The target is a DUF4325 domain-containing protein from Archaea.

Target sequence: MSTSDKIIMISERVSKDLALRGIVDVLFDYIESLKESEVVIDFSEVTSITRSFAHQYSLRKKSSKKNISEVNMPVNIRKMFDIVENKYKKTKLIEIGSVKPIVV

Starting nanobody, numbered sequentially along the chain: QLQLVETGGGLVKPGGSLRLSCVVSGFSVSSATMAWVRQAPGKELEWVSDINVGAGRIYYADSVKGRFTISTDNAKNTLYLQMSSLKPEDTAVYYCARIVFTGGRLESYWGQGTQVTVSS

The predicted pose of the binder on its target:
């Protein structure tokens, strides 16, 4: 439990439609500049996300110095992140017995 | 007042070269992420390249890597896109954009665009 978490409502701070991948880098440059070590991205009211945005988001989250978590993720948005993470793993692994099931 | 003005577009044959310029005023070209974004006829916006001098970061879309070079000239407060080995699919309106988080909110400022047409 943290009383100093930074909460970013991405629909208000960026857009309800998360389309252009280059925006992810601008967002994460801001996130990395924050004092807080714990950052919560609130996906309330996000209506759409592109594959390229979701992919870059996942990459920048993995390399971030911050502990980043997501809340209130709409089902369609969560499905896109699931696809991007499974597609990345599927691209690296082509053995049937080692392929992680896709949750859709 | 913030202004971004693109120039350097035109008609060029496949394989040719063009240099786009974006002269900015009201801010330093090195103080934010500067980007080139293009829109081909009937297509959605495509993020072509960006540069953030302060972060030491440059990005190119896969479709333009090795053919396009983004740069800045701080003395002239100008952003450039050097395009070479141009292809018909590079035909688009090219926009210069300033993108920044100010007051915890993403803000973007766009120029009017410059037309690039790659055609024999």
């Amino acid at each position: 439990m943290s009383t100093s978490d930074k909460i970013i409502m991405i629909s208000e701070r960026v857009s309800k439609d998360l389309a252009l991948r280059g925006i992810v880098d601008v967002l994460f440059d801001y996130i990395e500049s924050l004092k807080e070590s714990e950052v919560v991205i609130d996906f309330s009211e996000v209506t759409s996300i592109t594959r390229s945005f979701a992919h870059q988001y996942s990459l920048r989250k993995k390399s971030s110095k911050k502990n980043i978590s997501e809340v209130n993720m709409p089902v369609n948005i969560r499905k896109m992140f699931d696809i991007v993470e499974n597609k990345y793993k599927k691209t690296k692994l082509i053995e049937i017995g080692s392929v992680k099931p896709i949750v859709v | 007042q913030l202004q971004l003005v693109e120039t350097g577009g035109g008609l060029v044959k496949p394989g040719g070269s063009l240099r786009l310029s974006c002269v900015v005023s009201g801010f330093s070209v090195s103080s934010a992420t500067m980007a080139w974004v293009r829109q081909a006829p009937g297509k959605e916006l495509e993020w072509v390249s960006d540069i953030n001098v302060g972060a030491g970061r440059i990005y190119y879309a896969d479709s333009v890597k090795g053919r396009f070079t983004i740069s800045t000239d701080n003395a002239k407060n100008t952003l450039y896109l050097q395009m070479s080995s141009l292809k018909p699919e590079d035909t688009a309106v090219y926009y210069c954009a300033r993108i920044v988080f100010t007051g915890g909110r993403l803000e973007s400022y766009w120029g009017q665009g410059t037309q690039v047409t790659v055609s024999s």

All structures and binding effects described here are computed predictions, and none has been measured.

Step 1 applies R57Y+I99Y to the starting design, and the predicted effect is negative. In CDR2, Arg57 lies against target Asp25 and forms a salt bridge with target Asp29, which tyrosine replaces with a hydrogen bond. In CDR3, Tyr99 reaches target Ile23 as well as Val26, but the pose shifts and framework Trp47 loses target Leu20 and Ile23. Either mutation could be responsible, and the start remains the incumbent, the best design so far.

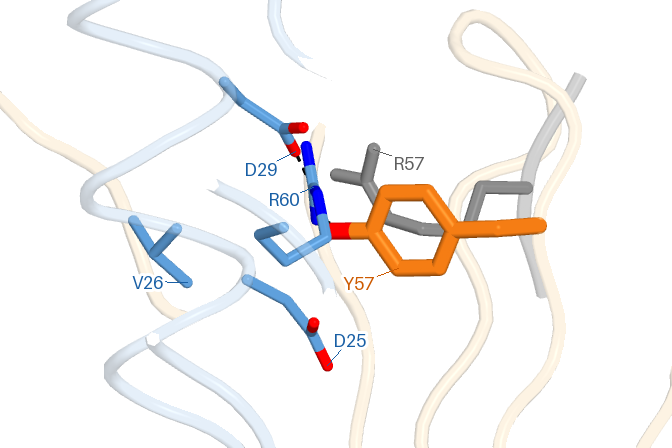
R57Y is shown with the old side chain in gray, the new one in orange, and target Asp25, Val26, Asp29 and Arg60 in blue. Dashes in these pictures mark polar contacts in a single prediction; the text goes by what most predictions agree on, which may be fewer bonds.

Step 2, L106W, is predicted to be strongly deleterious. Leu106 in CDR3 makes a backbone-to-backbone hydrogen bond with target Arg13 and nestles against target Val14, Ile23 and Val26. The variant cannot be placed reliably on the target, which suggests that an indole is too large for this hydrophobic site.

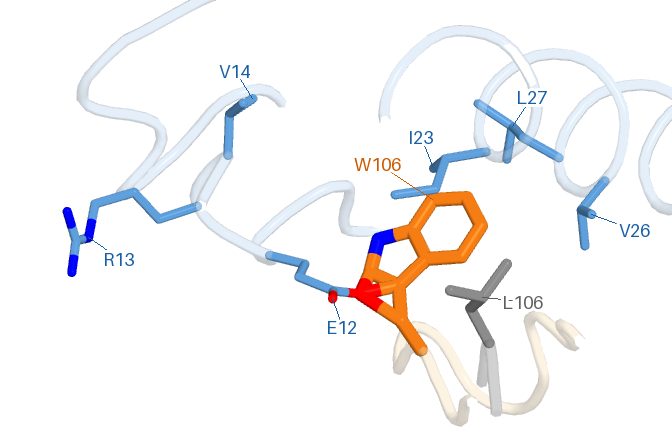
L106W is shown among target Arg13, Val14, Ile23, Val26 and Leu27.

Step 3 makes A55V, with a positive predicted effect. This CDR2 position only grazes target Asp29 before and after, while binder Trp47 gains contact with target Arg21. The branched side chain may help settle the loop, though its own contacts do not explain the gain. The A55V variant becomes the incumbent.

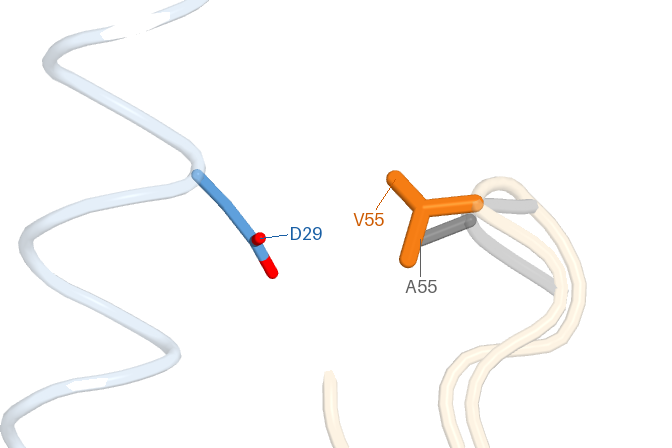
A55V is shown beside target Asp29.

In step 4, N52D+Y59N is predicted to be strongly deleterious. In the incumbent's CDR2, Asn52 sits at the edge of target Asp29 and Tyr59 rests against target Arg21. No dependable binding geometry emerges for the variant. Placing one carboxylate near another and removing an aromatic surface are both plausible costs, but this step cannot separate them.

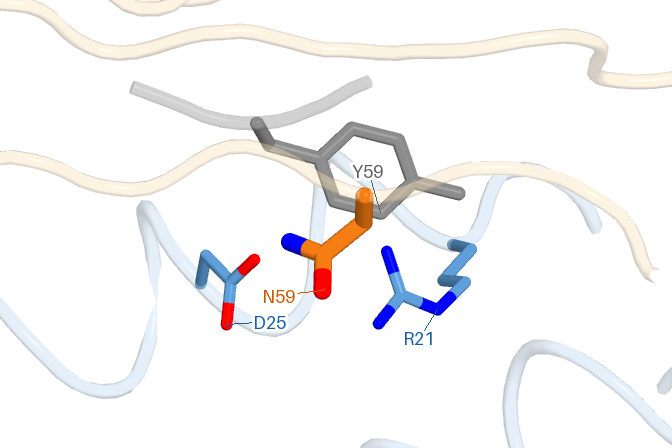
Y59N is shown with target Arg21 and Asp25.

Step 5 combines Y59Q+R105K, and its predicted effect is negative. Binder Gln59 only brushes target Arg21, Asp25 and Gln56, giving up the tyrosine's packing. In CDR3, Lys105 still lies against target Arg13 but lacks the arginine's hydrogen bond to the backbone of target Glu12. Both mutations preserve charge, so the loss probably reflects shape or hydrogen-bond geometry.

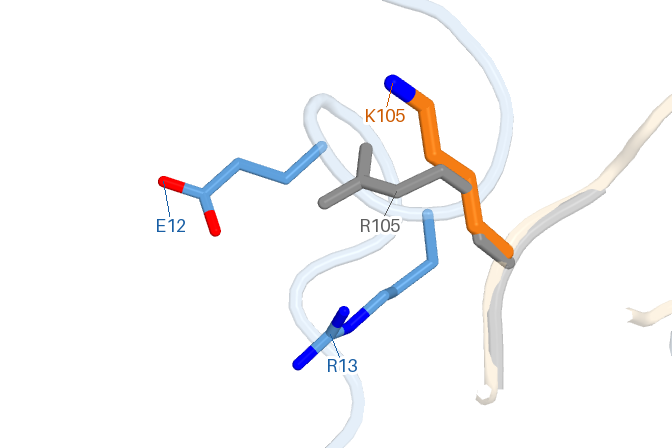
R105K is shown with target Glu12 and Arg13.

For R57N, in step 6, the predicted effect is strongly negative. The binder's short, neutral Asn57 hardly reaches target Asp29, and both the salt bridge and the packing against target Asp25 disappear. Arginine's reach and charge appear to be worth more than any repulsion from nearby target Arg60.

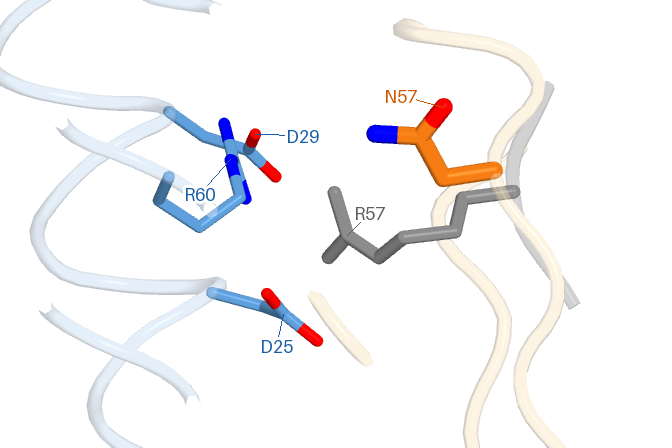
R57N is shown with target Asp25, Asp29 and Arg60.

Step 7, G103D, is predicted to be neutral. Where Gly103 of CDR3 makes only marginal contact with target Arg13, Asp103 forms a backbone hydrogen bond to it, but binder Arg105 stops packing against the same residue. The changes may offset each other, and the mutation is not kept.

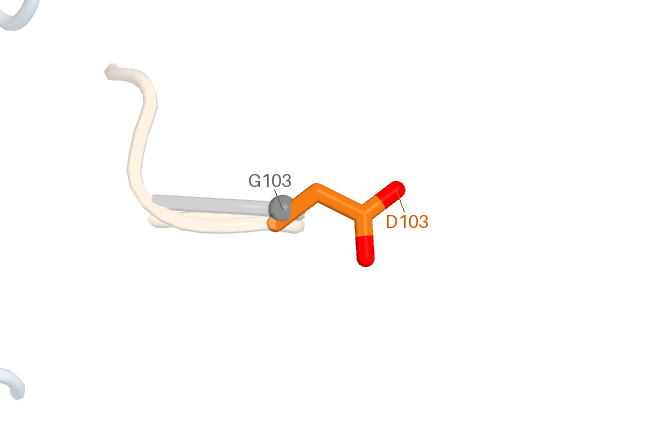
G103D is shown with no target residue near enough to be drawn.

T102I follows in step 8, with essentially no predicted effect. Neither threonine nor isoleucine at this CDR3 position holds a lasting contact with the target, which probably explains the tolerance. A salt bridge appears between binder Arg57 and target Asp25 without improving the design, so the incumbent stays.

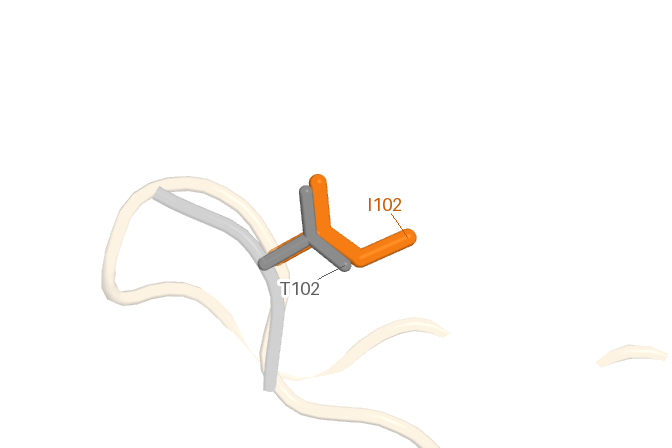
T102I is shown without target residues, none being within drawing range.

Step 9 tries D50H+R57N, which is predicted to be deleterious. Binder Asp50 sits near the like charge of target Asp25, whereas His50 packs against that residue. Binder Asn57 hydrogen-bonds to target Asp29 in place of the salt bridge, and binder Leu106 loses target Val26. The setback is smaller than for R57N alone, so His50 may compensate in part by easing repulsion. Its value alongside Arg57 is untested.

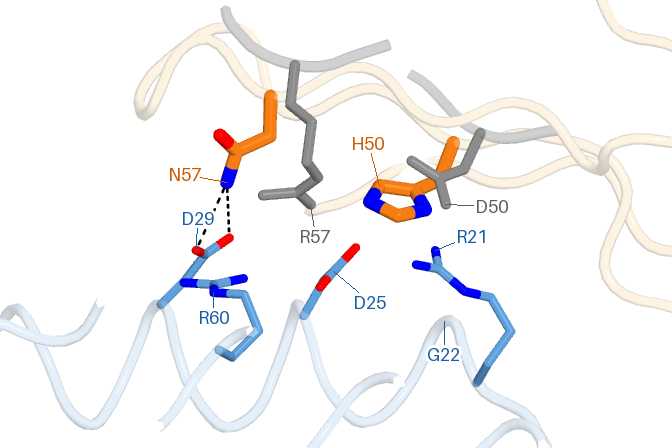
D50H+R57N is shown with target Arg21, Gly22, Asp25, Asp29 and Arg60.

In step 10, R105D+L106E has a strongly negative predicted effect. The incumbent's Arg105 engages target Glu12 and Arg13, and its Leu106 covers target Val14, Ile23 and Val26. The variant has no trustworthy pose. An acid near target Glu12 and a charge on the hydrophobic patch could each be costly.

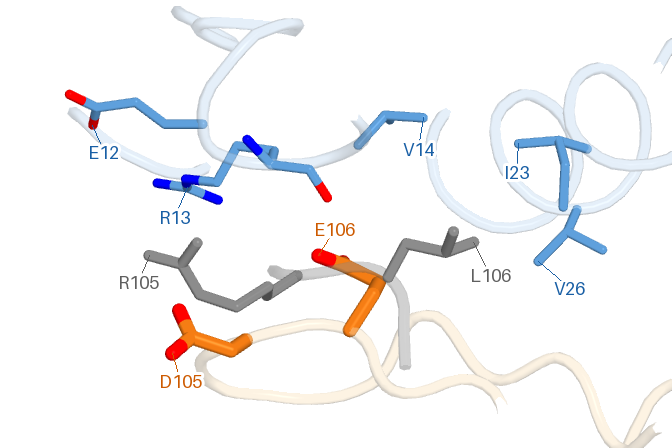
R105D+L106E is laid onto the earlier design's pose, with target Glu12, Arg13, Val14, Ile23 and Val26.

Step 11, V55Y+Y59E, is predicted to be strongly deleterious. Locally the contacts look attractive: binder Tyr55 packs against target Asp25, Asp29 and Arg60 and hydrogen-bonds to Asp29, while binder Glu59 forms a salt bridge with target Arg21. However, framework Trp47 loses target Arg21, Gly22 and Ile23. The new CDR2 interactions may come at the expense of more valuable framework packing, though neither mutation can be singled out.

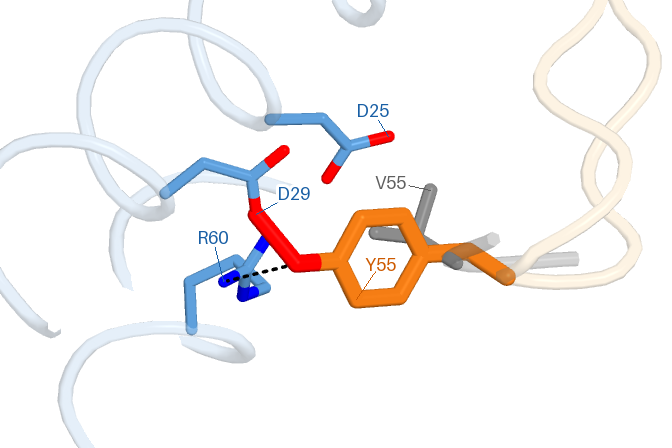
V55Y is shown with target Asp25, Asp29 and Arg60, the old binder laid onto the new pose.

Step 12, S30T+I99F, is predicted to be beneficial. Position 30 in CDR1 has no persistent target contact with either side chain. Binder Phe99 meets target Ile23 and Val26, as the incumbent's isoleucine does, and its larger ring may cover them more fully. Binder Gly103 gains a backbone hydrogen bond to target Arg13, while binder Phe101 loses target Arg13 and binder Leu106 loses target Val26. The benefit cannot be assigned to one mutation, and both join A55V in the new incumbent.

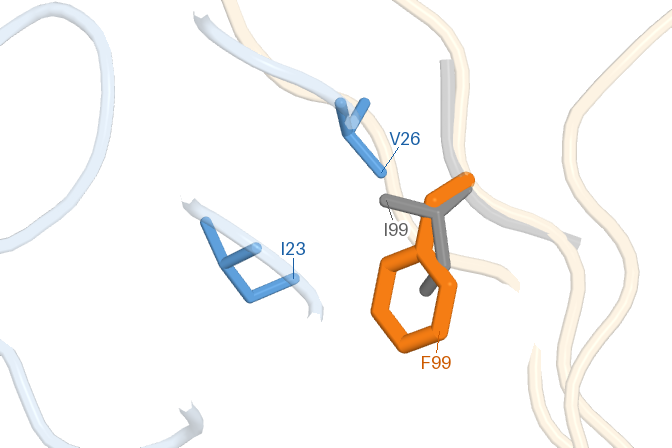
I99F is shown with target Ile23 and Val26.

With R57Y+Y59D in step 13, the predicted effect is strongly negative. Binder Tyr57 keeps contact with target Asp25 but loses the salt bridge to Asp29. Binder Asp59 pairs with the charge of target Arg21, replacing the tyrosine's packing and hydrogen bond. The binder's Trp47, Val55 and Gly103 also lose contacts with target Ile23, Asp29 and Arg13, respectively, suggesting a disturbance that spreads beyond CDR2.

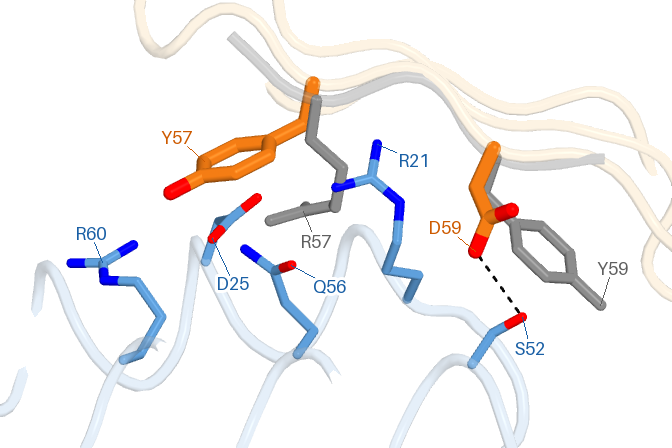
R57Y+Y59D is shown with target Arg21, Asp25, Ser52, Gln56 and Arg60, the old binder laid onto the new pose.

Step 14 introduces G103D+G104S and is predicted to be deleterious. Both CDR3 positions retain their backbone hydrogen bonds to target Arg13, and Asp103 adds a hydrogen bond to target Tyr30. Yet binder Phe101 comes away from target Val26, and binder Arg105 loses its bond to the target Glu12 backbone. Since G103D alone is neutral in an earlier incumbent, the loss of a flexible Gly104 is a reasonable suspect, although it is not isolated here.

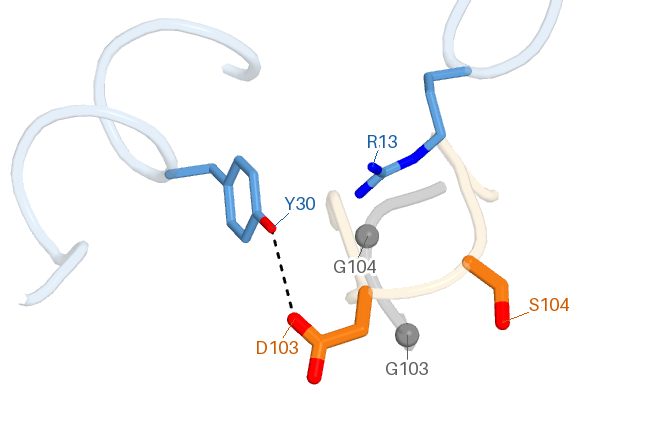
G103D+G104S is shown with target Arg13 and Tyr30.

Step 15 takes R57Y alone, and the predicted effect is negative. Binder Tyr57 lies against target Asp25 and Asp29 and hydrogen-bonds to the latter. Binder Asp50 gains a salt bridge with target Arg21, while binder Val55 loses its packing against target Asp29. A neutral hydroxyl seems an inadequate substitute for arginine's charge on this acidic stretch of helix.

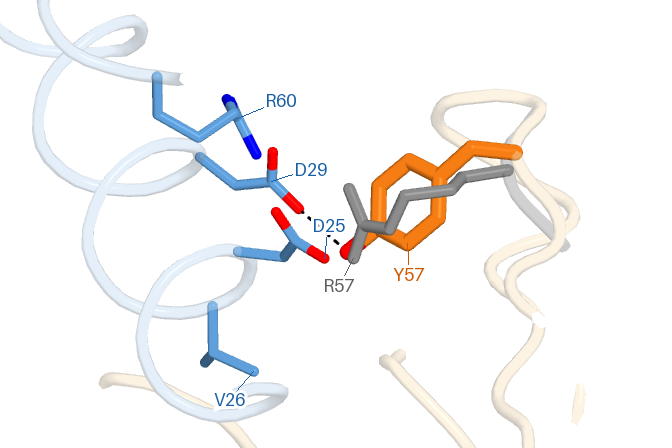
R57Y is shown with target Asp25, Val26, Asp29 and Arg60.

F101Y, in step 16, is predicted to be strongly deleterious. Phe101 of CDR3 sits among target Val14, Val26, Leu27 and Tyr30. Tyrosine keeps the others but loses Val14, and binder Val55 parts from target Asp29. The only added group is a hydroxyl, so this site probably lacks the room or the polar partner to accommodate it.

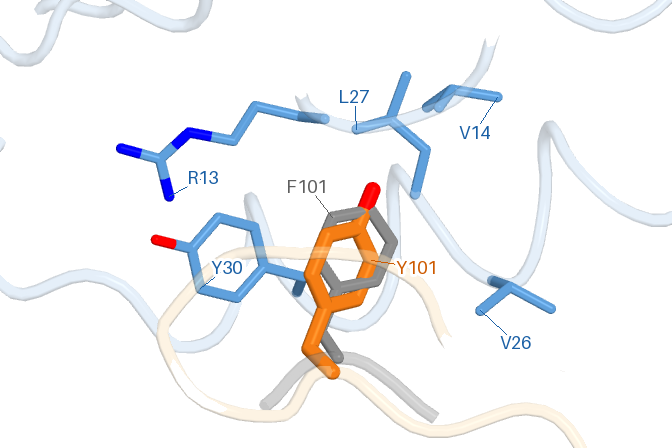
F101Y is shown among target Arg13, Val14, Val26, Leu27 and Tyr30.

Step 17 makes R57T+V100Y, with a negative predicted effect. Binder Thr57 has no stable target contact, and Tyr100 in CDR3 merely skims target Val26, as valine does. Binder Trp110 picks up target Leu20, while binder Val55 loses target Asp29. Removal of the arginine's salt bridge is the likelier cost, in line with the single mutations at position 57.

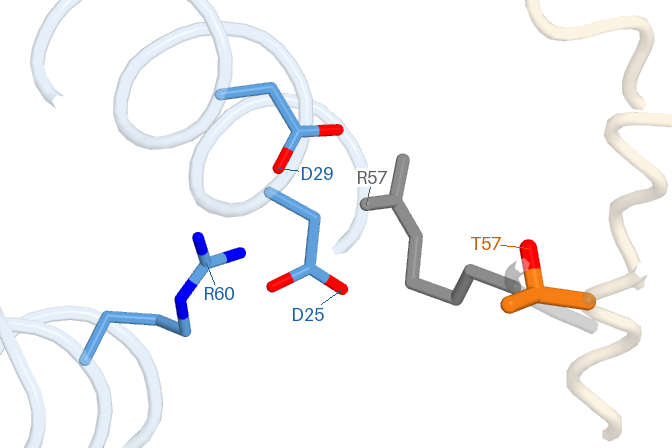
R57T is shown with target Asp25, Asp29 and Arg60.

In step 18, Y59D alone is predicted to be deleterious. Binder Asp59 forms a salt bridge with target Arg21, but it gives up the tyrosine's packing and hydrogen bond and brings a negative charge near target Asp25. Binder Leu106 regains target Val26 as binder Val55 loses target Asp29. With opposite target charges so close together, a neutral aromatic side chain appears the better fit.

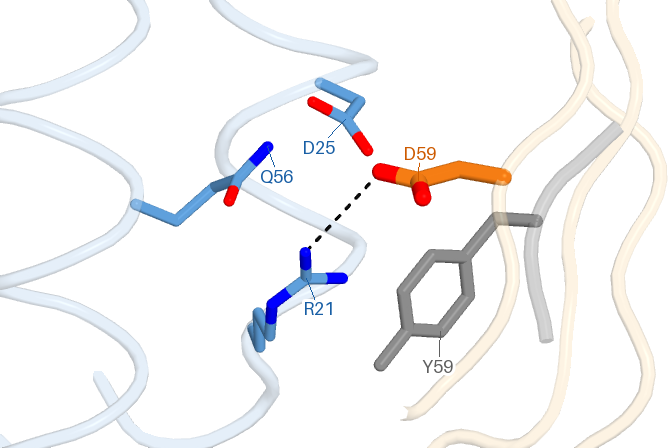
Y59D is shown with target Arg21, Asp25 and Gln56.

Step 19 is G104P, and its predicted effect is strongly negative. The backbone hydrogen bond to target Arg13 survives, but binder Phe101 trades target Val26 for Arg13, and binder Val55 loses target Asp29. The same Phe101 exchange accompanies G103D+G104S, suggesting that glycine at position 104 permits a loop shape that seats the ring well.

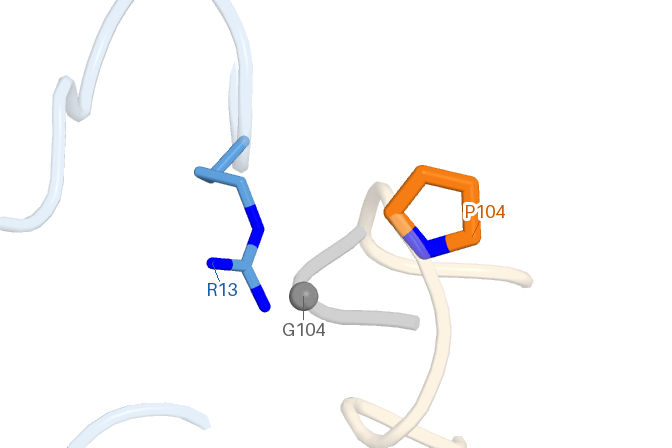
G104P is shown with target Arg13, the old binder laid onto the new pose.

The best design overall is the incumbent from step 12, which carries S30T+A55V+I99F. It is predicted to be far better than the start, and its interface is modelled with confidence.

Final sequence: QLQLVETGGGLVKPGGSLRLSCVVSGFSVTSATMAWVRQAPGKELEWVSDINVGVGRIYYADSVKGRFTISTDNAKNTLYLQMSSLKPEDTAVYYCARFVFTGGRLESYWGQGTQVTVSS

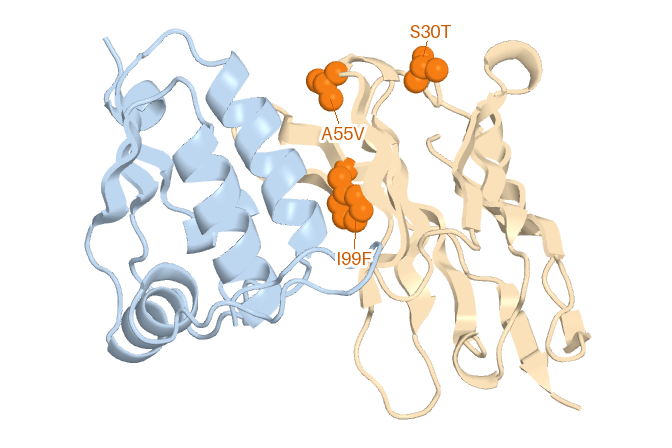
The whole final complex is shown with the target in pale blue, the binder in pale orange, and the side chains that differ from the start as orange spheres.

Against this target, the predictions favor a CDR3 that covers the helical patch of target Val14, Ile23, Val26, Leu27 and Tyr30 with well-fitted nonpolar side chains. In the binder, that means phenylalanine at 101, leucine at 106 and, as tested together with Thr30, phenylalanine at 99. Binder Gly103, Gly104 and Leu106 hold target Arg13 through their backbones, and binder Arg105 engages target Glu12. In CDR2, the predictions favor a compact valine at 55, a long, positive arginine at 57 for target Asp25 and Asp29, and tyrosine at 59 for target Arg21. Framework Trp47 is never mutated, but its packing along target Leu20 to Ile23 looks worth preserving.

Binder positions 102 and 103 each tolerate the single mutation tried. The predictions disfavor a hydroxyl on the ring at 101, much greater bulk at 106, paired acids at 105 and 106, replacement of Gly104, a neutral residue at 57 and an acid at 59. They also favor judging a new hydrogen bond or salt bridge by what it displaces, since several variants gain one while losing packing and fare worse.